# Nanobody design against an HK97 gp10 family phage protein

The target is an HK97 gp10 family phage protein from Bacillota, possibly a single domain of it. Its site combines an N-terminal strand with a helical surface of acidic and hydrophobic residues. The binder is a 123-residue nanobody. All structures and binding outcomes here are computed, not measured.

Target sequence: MSRLQIVVQSEIDKIKNQLPDRAIRVSNVLRDSVFHVMAGGGVSAPYEPPGVRTGYYRNSFVPSAESSGNNHISRVSSDCFYGDYLEGGTSKMEPRPHCERIAEDALLQAISIYSEPYI

Starting nanobody: QVQLQESGGGLVQAGGSLRLSCTTSGLTSRIRITSWFRQAPGEEREFVGAITAKRGKTDYADSVKGRFTISRDNAKNTFYLQMNSLKTEDTAVYYCAAYVRISPTEYIYKVYWGQGTQVTVSS

A model of the two together, with the target as the first chain:
Amino acid sequence: MSRLQIVVQSEIDKIKNQLPDRAIRVSNVLRDSVFHVMAGGGVSAPYEPPGVRTGYYRNSFVPSAESSGNNHISRVSSDCFYGDYLEGGTSKMEPRPHCERIAEDALLQAISIYSEPYI
Amino acid sequence: QVQLQESGGGLVQAGGSLRLSCTTSGLTSRIRITSWFRQAPGEEREFVGAITAKRGKTDYADSVKGRFTISRDNAKNTFYLQMNSLKTEDTAVYYCAAYVRISPTEYIYKVYWGQGTQVTVSS
Repeated sequence: MSRLQIVVQSEIDKIKNQLPDRAIRVSNVLRDSVFHVMAGGGVSAPYEPPGVRTGYYRNSFVPSAESSGNNHISRVSSDCFYGDYLEGGTSKMEPRPHCERIAEDALLQAISIYSEPYI
Repeated sequence: QVQLQESGGGLVQAGGSLRLSCTTSGLTSRIRITSWFRQAPGEEREFVGAITAKRGKTDYADSVKGRFTISRDNAKNTFYLQMNSLKTEDTAVYYCAAYVRISPTEYIYKVYWGQGTQVTVSS
């Protein structure tokens, strides 16, 4: 299991050939939102999202999607070992919370994707 | 984990105004985004607008920009859709929805829907 995940779960009553594709698109929106939220250079201020130095942490986020019946899951996850420490902080480091901002940024676009007409 | 109920629908003349309410209950402190959708007879459900819980960022469908406004009253666990300059094309069943963080320890989000309220705009 990845150390840090952001998961968007949707339940839709109608079944269309396009629903798995939309879950994939939403997972990519989650990844794009990682980049939107973690866009500043250098070391960020406490309680602001992490800044970008090398891009290693930001680039470690992997999108994925899965579908089962009416349940569609879009996910972005990172195996970076210090991601939890950035999010929650440590005894020596104030937190750089970013996961809720990433989810918030992505969910607005995700709503639009699932609202597109089905063909 | 969250229940939603719309109210305030009805019949209104074109050019008029109407305010819809969505009352939320259950684990309402976990709501992250609230939104409105609408569905006209024979049509697919269509996005109207959304507002984020923490930062108050809004997004609206192009067809309603400048005419509709979403707002929240956290004390009442209620959010609203103020509809101005109504057109006959706005006739639909309006649904509210909430995107909720369903785990206290993980970043997992699920959408919950209301039952809908009818808005009819007559010419």

Numbering runs sequentially along each chain, without an antibody scheme. Initially, the binder's CDR3 loop pairs with the target's strand at Val7 and Gln9, while CDR1, CDR2 and framework residues meet the helix from Glu100 to Ser115. Every substitution is in the binder, and each mutant is compared with the reference, the best design so far.

## 1. Positions 55, 99 and 107

When arginine 55 to aspartate, tyrosine 99 to leucine and tyrosine 107 to leucine are applied, predicted binding weakens sharply. No reliable complex emerges. In the reference, Arg55 forms a salt bridge with the target's Glu104, which aspartate could repel. Tyr99 covers the target's Leu107 and Ile111, and Tyr107 nestles among its Leu4, Ile6, Glu87, Cys99 and Glu100. Any of the three changes could be responsible.

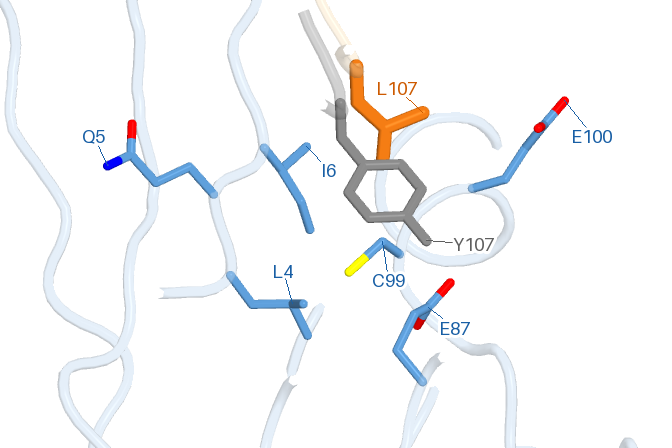
Tyrosine 107 to leucine near the target's Leu4, Ile6 and Glu87, with the old side chain gray, the new one orange and target residues blue. The close-ups each come from a single predicted structure, whose polar contacts are dashed; the discussion ignores those that don't recur across predictions.

## 2. Positions 55 and 109

Arginine 55 to valine with tyrosine 109 to tryptophan, versus the reference: the mutant is predicted to bind far more weakly. Its placement is uncertain. Valine cannot keep the salt bridge, and tryptophan may be too bulky where Tyr109 lies against the target's Ala103 and Leu107 and hydrogen-bonds to its Glu100.

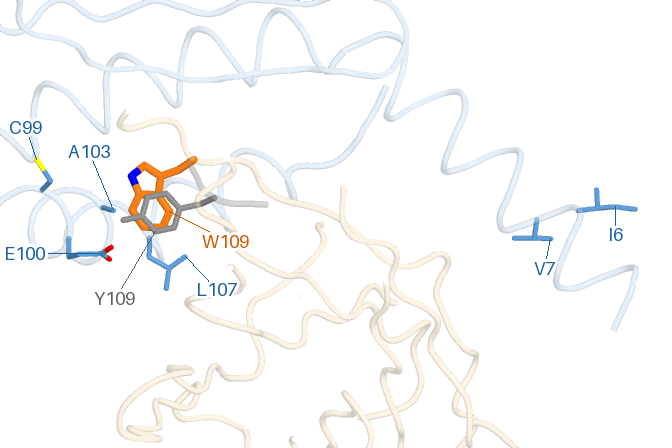
Tyrosine 109 to tryptophan beside the target's Glu100, Ala103 and Leu107.

## 3. Positions 54 and 108

In the mutant with lysine 54 to arginine and isoleucine 108 to leucine, the modelled interaction is strengthened. In CDR2, Lys54 only grazes the target's Glu104, whereas arginine forms a salt bridge with its Glu100. The binder's Arg55 and Lys57 also pair with the target's Asp105. Better charge matching may outweigh Leu108's looser contact with the target's Val7 and the loss of backbone hydrogen bonds there. Both substitutions are carried forward.

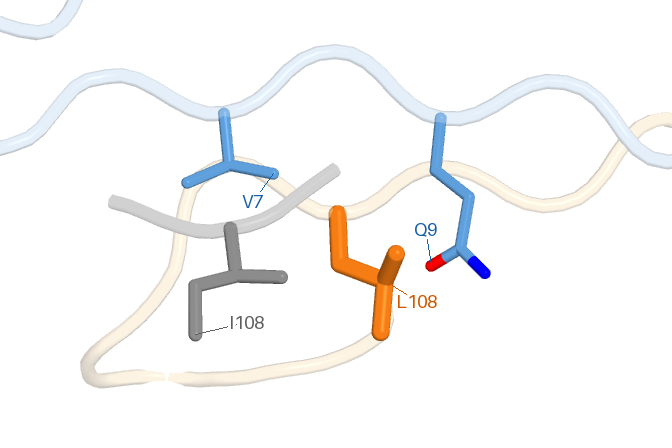
Isoleucine 108 to leucine beside the target's Val7 and Gln9.

## 4. Position 111

If valine 111 to glutamine is made, binding is predicted to be better. This CDR3 valine has no lasting contact. Glutamine pairs backbone to backbone with the target's Gln9 and hydrogen-bonds to the backbone of its Glu11, apparently securing more of the strand. The binder's Tyr99 also gains contacts with the target's Val8 and Ser10. This mutant becomes the reference.

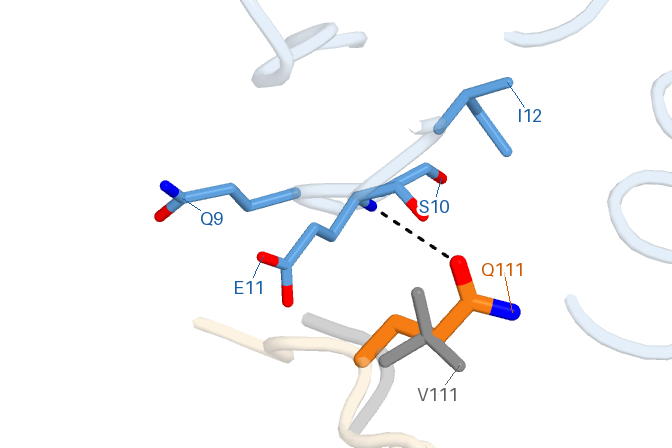
Valine 111 to glutamine by the target's Gln9, Ser10 and Glu11, with the old binder superposed on the new pose.

## 5. Positions 107, 108 and 109

The mutant combining tyrosine 107 to phenylalanine, leucine 108 to valine and tyrosine 109 to phenylalanine is predicted to engage the target more strongly than the reference. Both rings keep their packing and the backbone bonds to the strand that the reference now makes, but give up hydrogen bonds to the target's Glu87 and Glu100, so the hydroxyls seem dispensable. Phe109 adds contact with the target's Leu107. Val108, whose branched side chain suits a strand, touches the target's Gln9 as well as Val7. All three are kept, with no way to divide the credit.

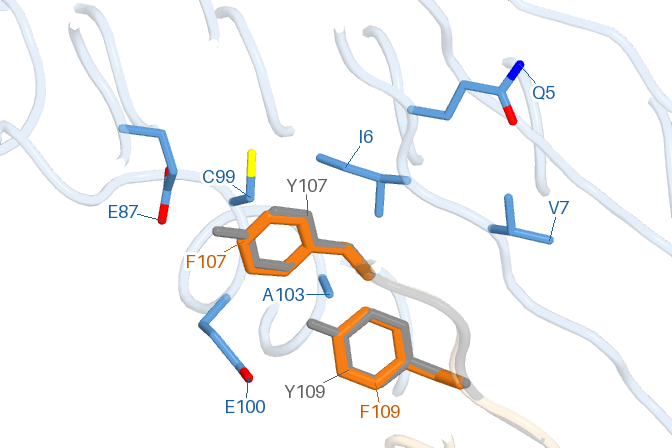
Tyrosines 107 and 109 to phenylalanine among the target's Ile6, Glu87, Glu100 and Ala103.

## 6. Positions 52, 57 and 111

Threonine 52 to tyrosine, lysine 57 to histidine and glutamine 111 to lysine together are classed as strongly affinity-reducing in the prediction. The model finds no dependable pose. In the reference, Thr52 hydrogen-bonds to the target's Glu104 and Lys57 rests on its Leu108. Rings may crowd this helix, and lysine lacks the amide of the binder's Gln111.

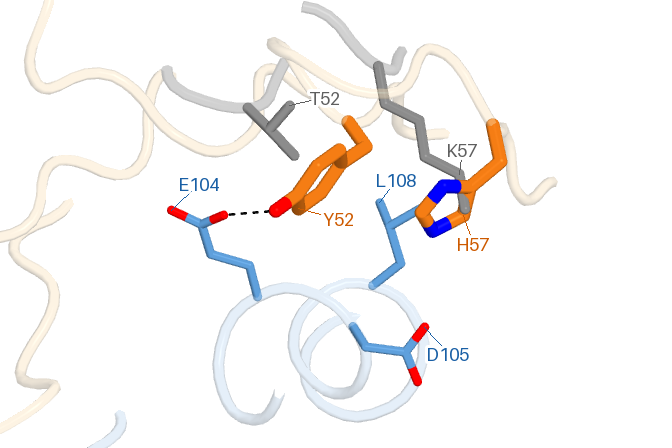
Threonine 52 to tyrosine and lysine 57 to histidine near the target's Glu104, Asp105 and Leu108.

## 7. Position 111

When glutamine 111 to alanine is applied, the computed interaction weakens greatly. The position loses its hold on the target's Gln9, Ser10 and Glu11. The binder shifts, and its framework Glu44 loses a salt bridge to the target's Lys16. Alanine has the same backbone groups, so the glutamine side chain probably keeps this stretch in place.

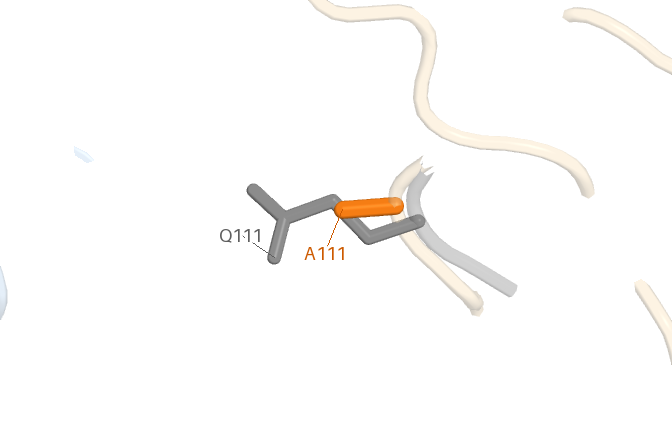
Glutamine 111 to alanine, with the old binder superposed on the new pose and no target residue near enough to draw.

## 8. Positions 32 and 59

Set against the reference, arginine 32 to leucine with aspartate 59 to isoleucine is expected to bind much more weakly. In CDR1, leucine touches the target's Cys99, Glu100 and Ala103 but forfeits arginine's salt bridge to Glu100. Ile59 meets the target's Leu108, as aspartate does. The missing charge pair is a plausible cause, though it is not tested alone.

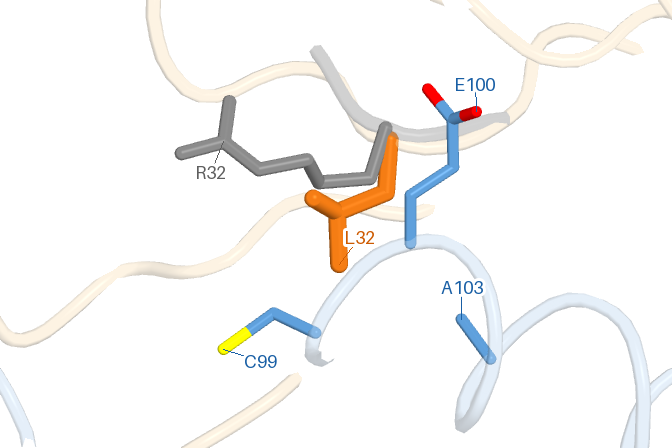
Arginine 32 to leucine by the target's Cys99, Glu100 and Ala103, with the old binder superposed on the new pose.

## 9. Positions 102, 107 and 109

With isoleucine 102 to valine, phenylalanine 107 to aspartate and phenylalanine 109 to methionine, the predicted interaction is greatly weakened. No trustworthy pose remains. Ile102 has no stable target contact, so suspicion falls on losing the two rings between strand and helix. Aspartate also brings negative charge toward the target's Glu87 and Glu100.

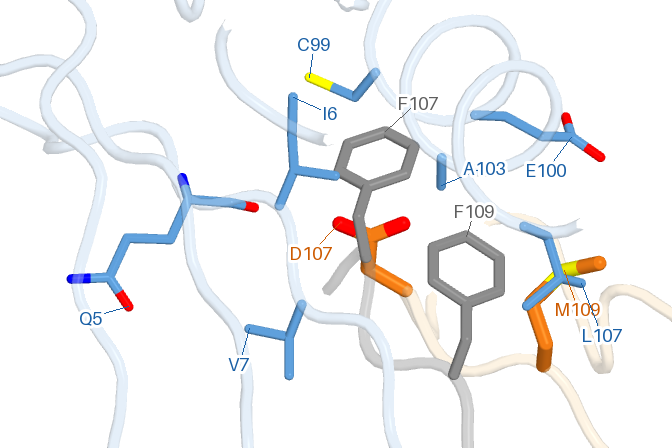
Phenylalanine 107 to aspartate and phenylalanine 109 to methionine near the target's Ile6, Glu100 and Ala103.

## 10. Positions 33, 109 and 111

If isoleucine 33 to valine, phenylalanine 109 to tyrosine and glutamine 111 to alanine are made, predicted binding is far poorer. Val33 retains contact with the target's Leu107, Leu108 and Ile111, but Tyr109 keeps only Leu107 and Ala111 leaves the strand. The alanine could suffice, given mutant 7.

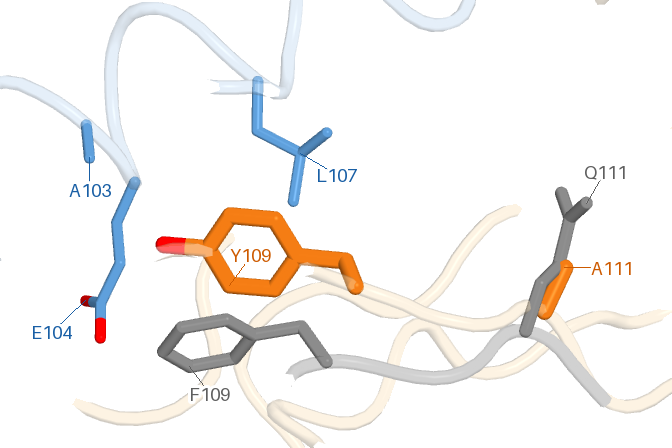
Phenylalanine 109 to tyrosine and glutamine 111 to alanine, with the target's Ala103, Glu104 and Leu107 and the old binder superposed on the new pose.

## 11. Position 35

The serine 35 to isoleucine mutant is modelled as engaging the target less strongly than the reference. Isoleucine presses against the target's Ile111, which this CDR1 serine only brushes, but the binder's Phe109 loses the target's Leu107. Filling this space may disturb neighbouring packing.

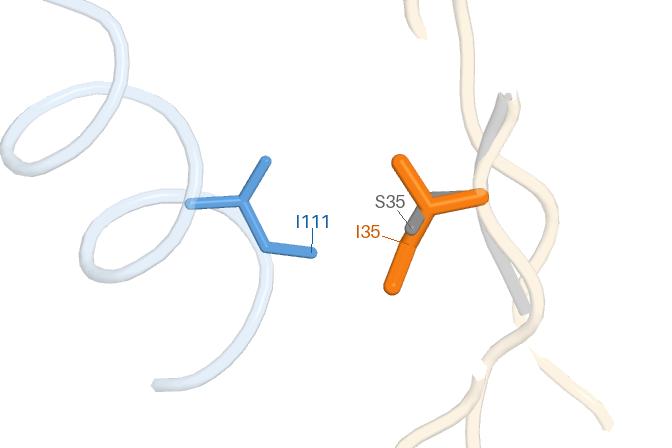
Serine 35 to isoleucine facing the target's Ile111.

## 12. Positions 55, 107 and 111

For arginine 55 to glycine, phenylalanine 107 to tyrosine and glutamine 111 to proline, the prediction is a large loss of affinity. Gly55 loses contact with the target's Glu104, while Tyr107 regains the hydrogen bond to its Glu87. Proline has no backbone NH to donate and only skims the target's Gln9 and Glu11, which probably undermines the strand pairing.

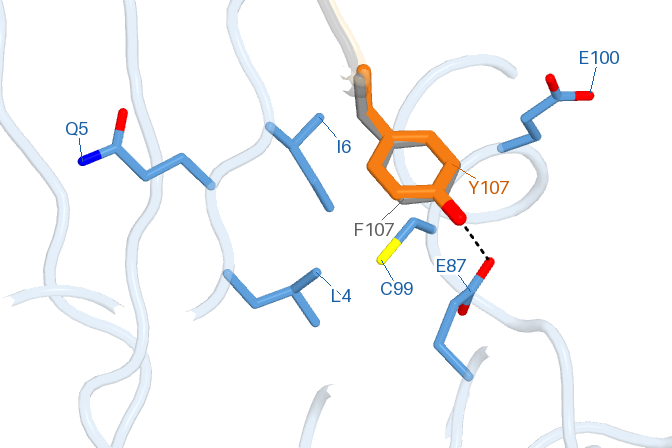
Phenylalanine 107 to tyrosine among the target's Leu4, Ile6, Glu87 and Glu100.

## 13. Positions 52 and 107

When threonine 52 to histidine and phenylalanine 107 to histidine are applied, modelled binding weakens. His52 hydrogen-bonds to the backbone of the target's Glu104 and touches its Leu108, replacing threonine's packing on Glu104. His107 keeps the backbone bond to the target's Val7 but loses Leu4 and Glu100, suggesting that a smaller, polar ring fills the pocket less well.

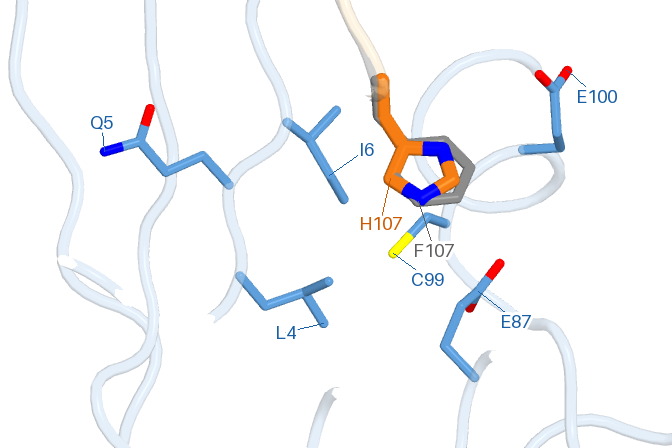
Phenylalanine 107 to histidine among the target's Leu4, Ile6, Glu87 and Cys99.

## 14. Position 35

Compared with the reference, the serine 35 to valine mutant is expected to bind far more weakly. Valine gains packing on the target's Ile111, but the binder's Gln111 and Trp113 lose their hydrogen bonds to the target's Glu11 backbone. Both branched replacements thus appear to cost contacts elsewhere, although size cannot explain why the smaller valine fares worse.

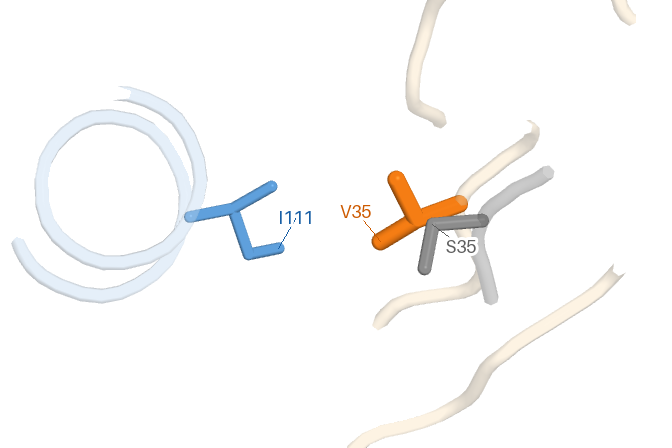
Serine 35 to valine facing the target's Ile111.

## 15. Positions 33, 52 and 99

In the mutant with isoleucine 33 to leucine, threonine 52 to serine and tyrosine 99 to asparagine, the computed interaction is much weaker. The binder cannot be placed with confidence. The first two changes are conservative, but asparagine is unlikely to replace a ring spanning the target's Val8, Ser10, Leu107 and Ile111.

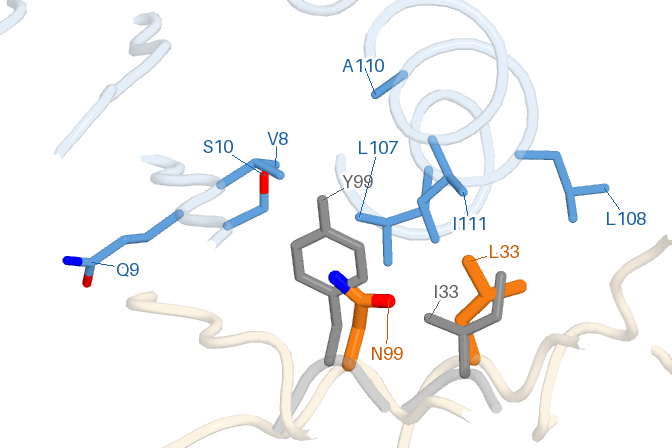
Tyrosine 99 to asparagine and isoleucine 33 to leucine near the target's Val8, Leu107, Leu108 and Ile111.

## 16. Positions 50, 53 and 54

If alanine 50 to glycine, alanine 53 to glycine and arginine 54 to valine are made, binding is expected to be much poorer. The glycines, like the alanines, make only glancing contacts, and valine loses most of arginine's contact with the target's Glu104. These small differences do not fully explain the drop, though a floppier, less positive CDR2 may contribute.

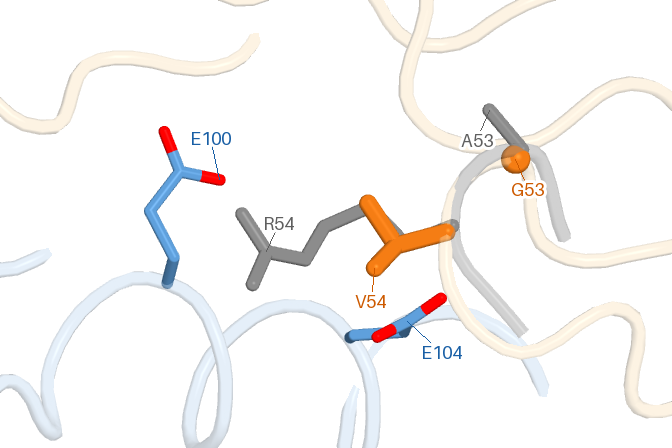
Arginine 54 to valine and alanine 53 to glycine near the target's Glu100 and Glu104.

## The resulting design

Mutant 5 is the best overall, with a confidently modelled interface and far better predicted binding than the start. It carries Arg54, Phe107, Val108, Phe109 and Gln111.

Final nanobody: QVQLQESGGGLVQAGGSLRLSCTTSGLTSRIRITSWFRQAPGEEREFVGAITARRGKTDYADSVKGRFTISRDNAKNTFYLQMNSLKTEDTAVYYCAAYVRISPTEFVFKQYWGQGTQVTVSS

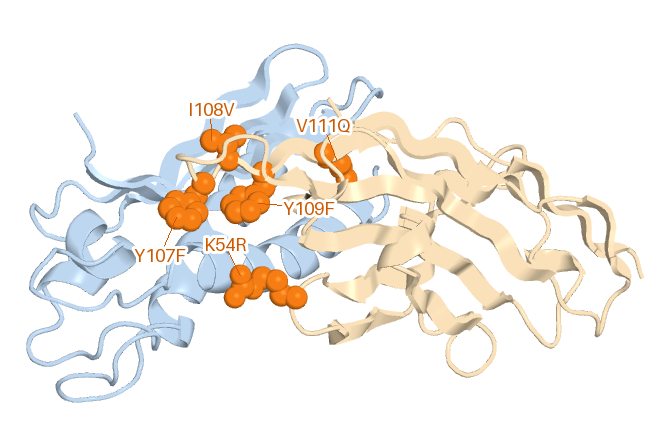
The final complex, with the target pale blue, the binder pale orange and side chains that differ from the start as orange spheres.

## What this target wants

The predictions favor a CDR3 that pairs with the target's strand from Val7 to Glu11, with glutamine at binder position 111 as the best-isolated contributor. They also favor aromatic rings at binder positions 99, 107 and 109, between strand and helix, with phenylalanine at the latter two and valine between them.

Along the helix, the favored binder sets Ile33 and Phe47 against the hydrophobic patch around the target's Ile111. Its arginines 32, 54, 55 and 101 and its Thr52 face the target's Glu100 and Glu104.

The predictions argue against alanine at binder position 111 and isoleucine or valine in place of Ser35. Less directly, since these changes come in combinations, they discourage proline at 111, removing the aromatic rings or arginines, and placing a ring at 52.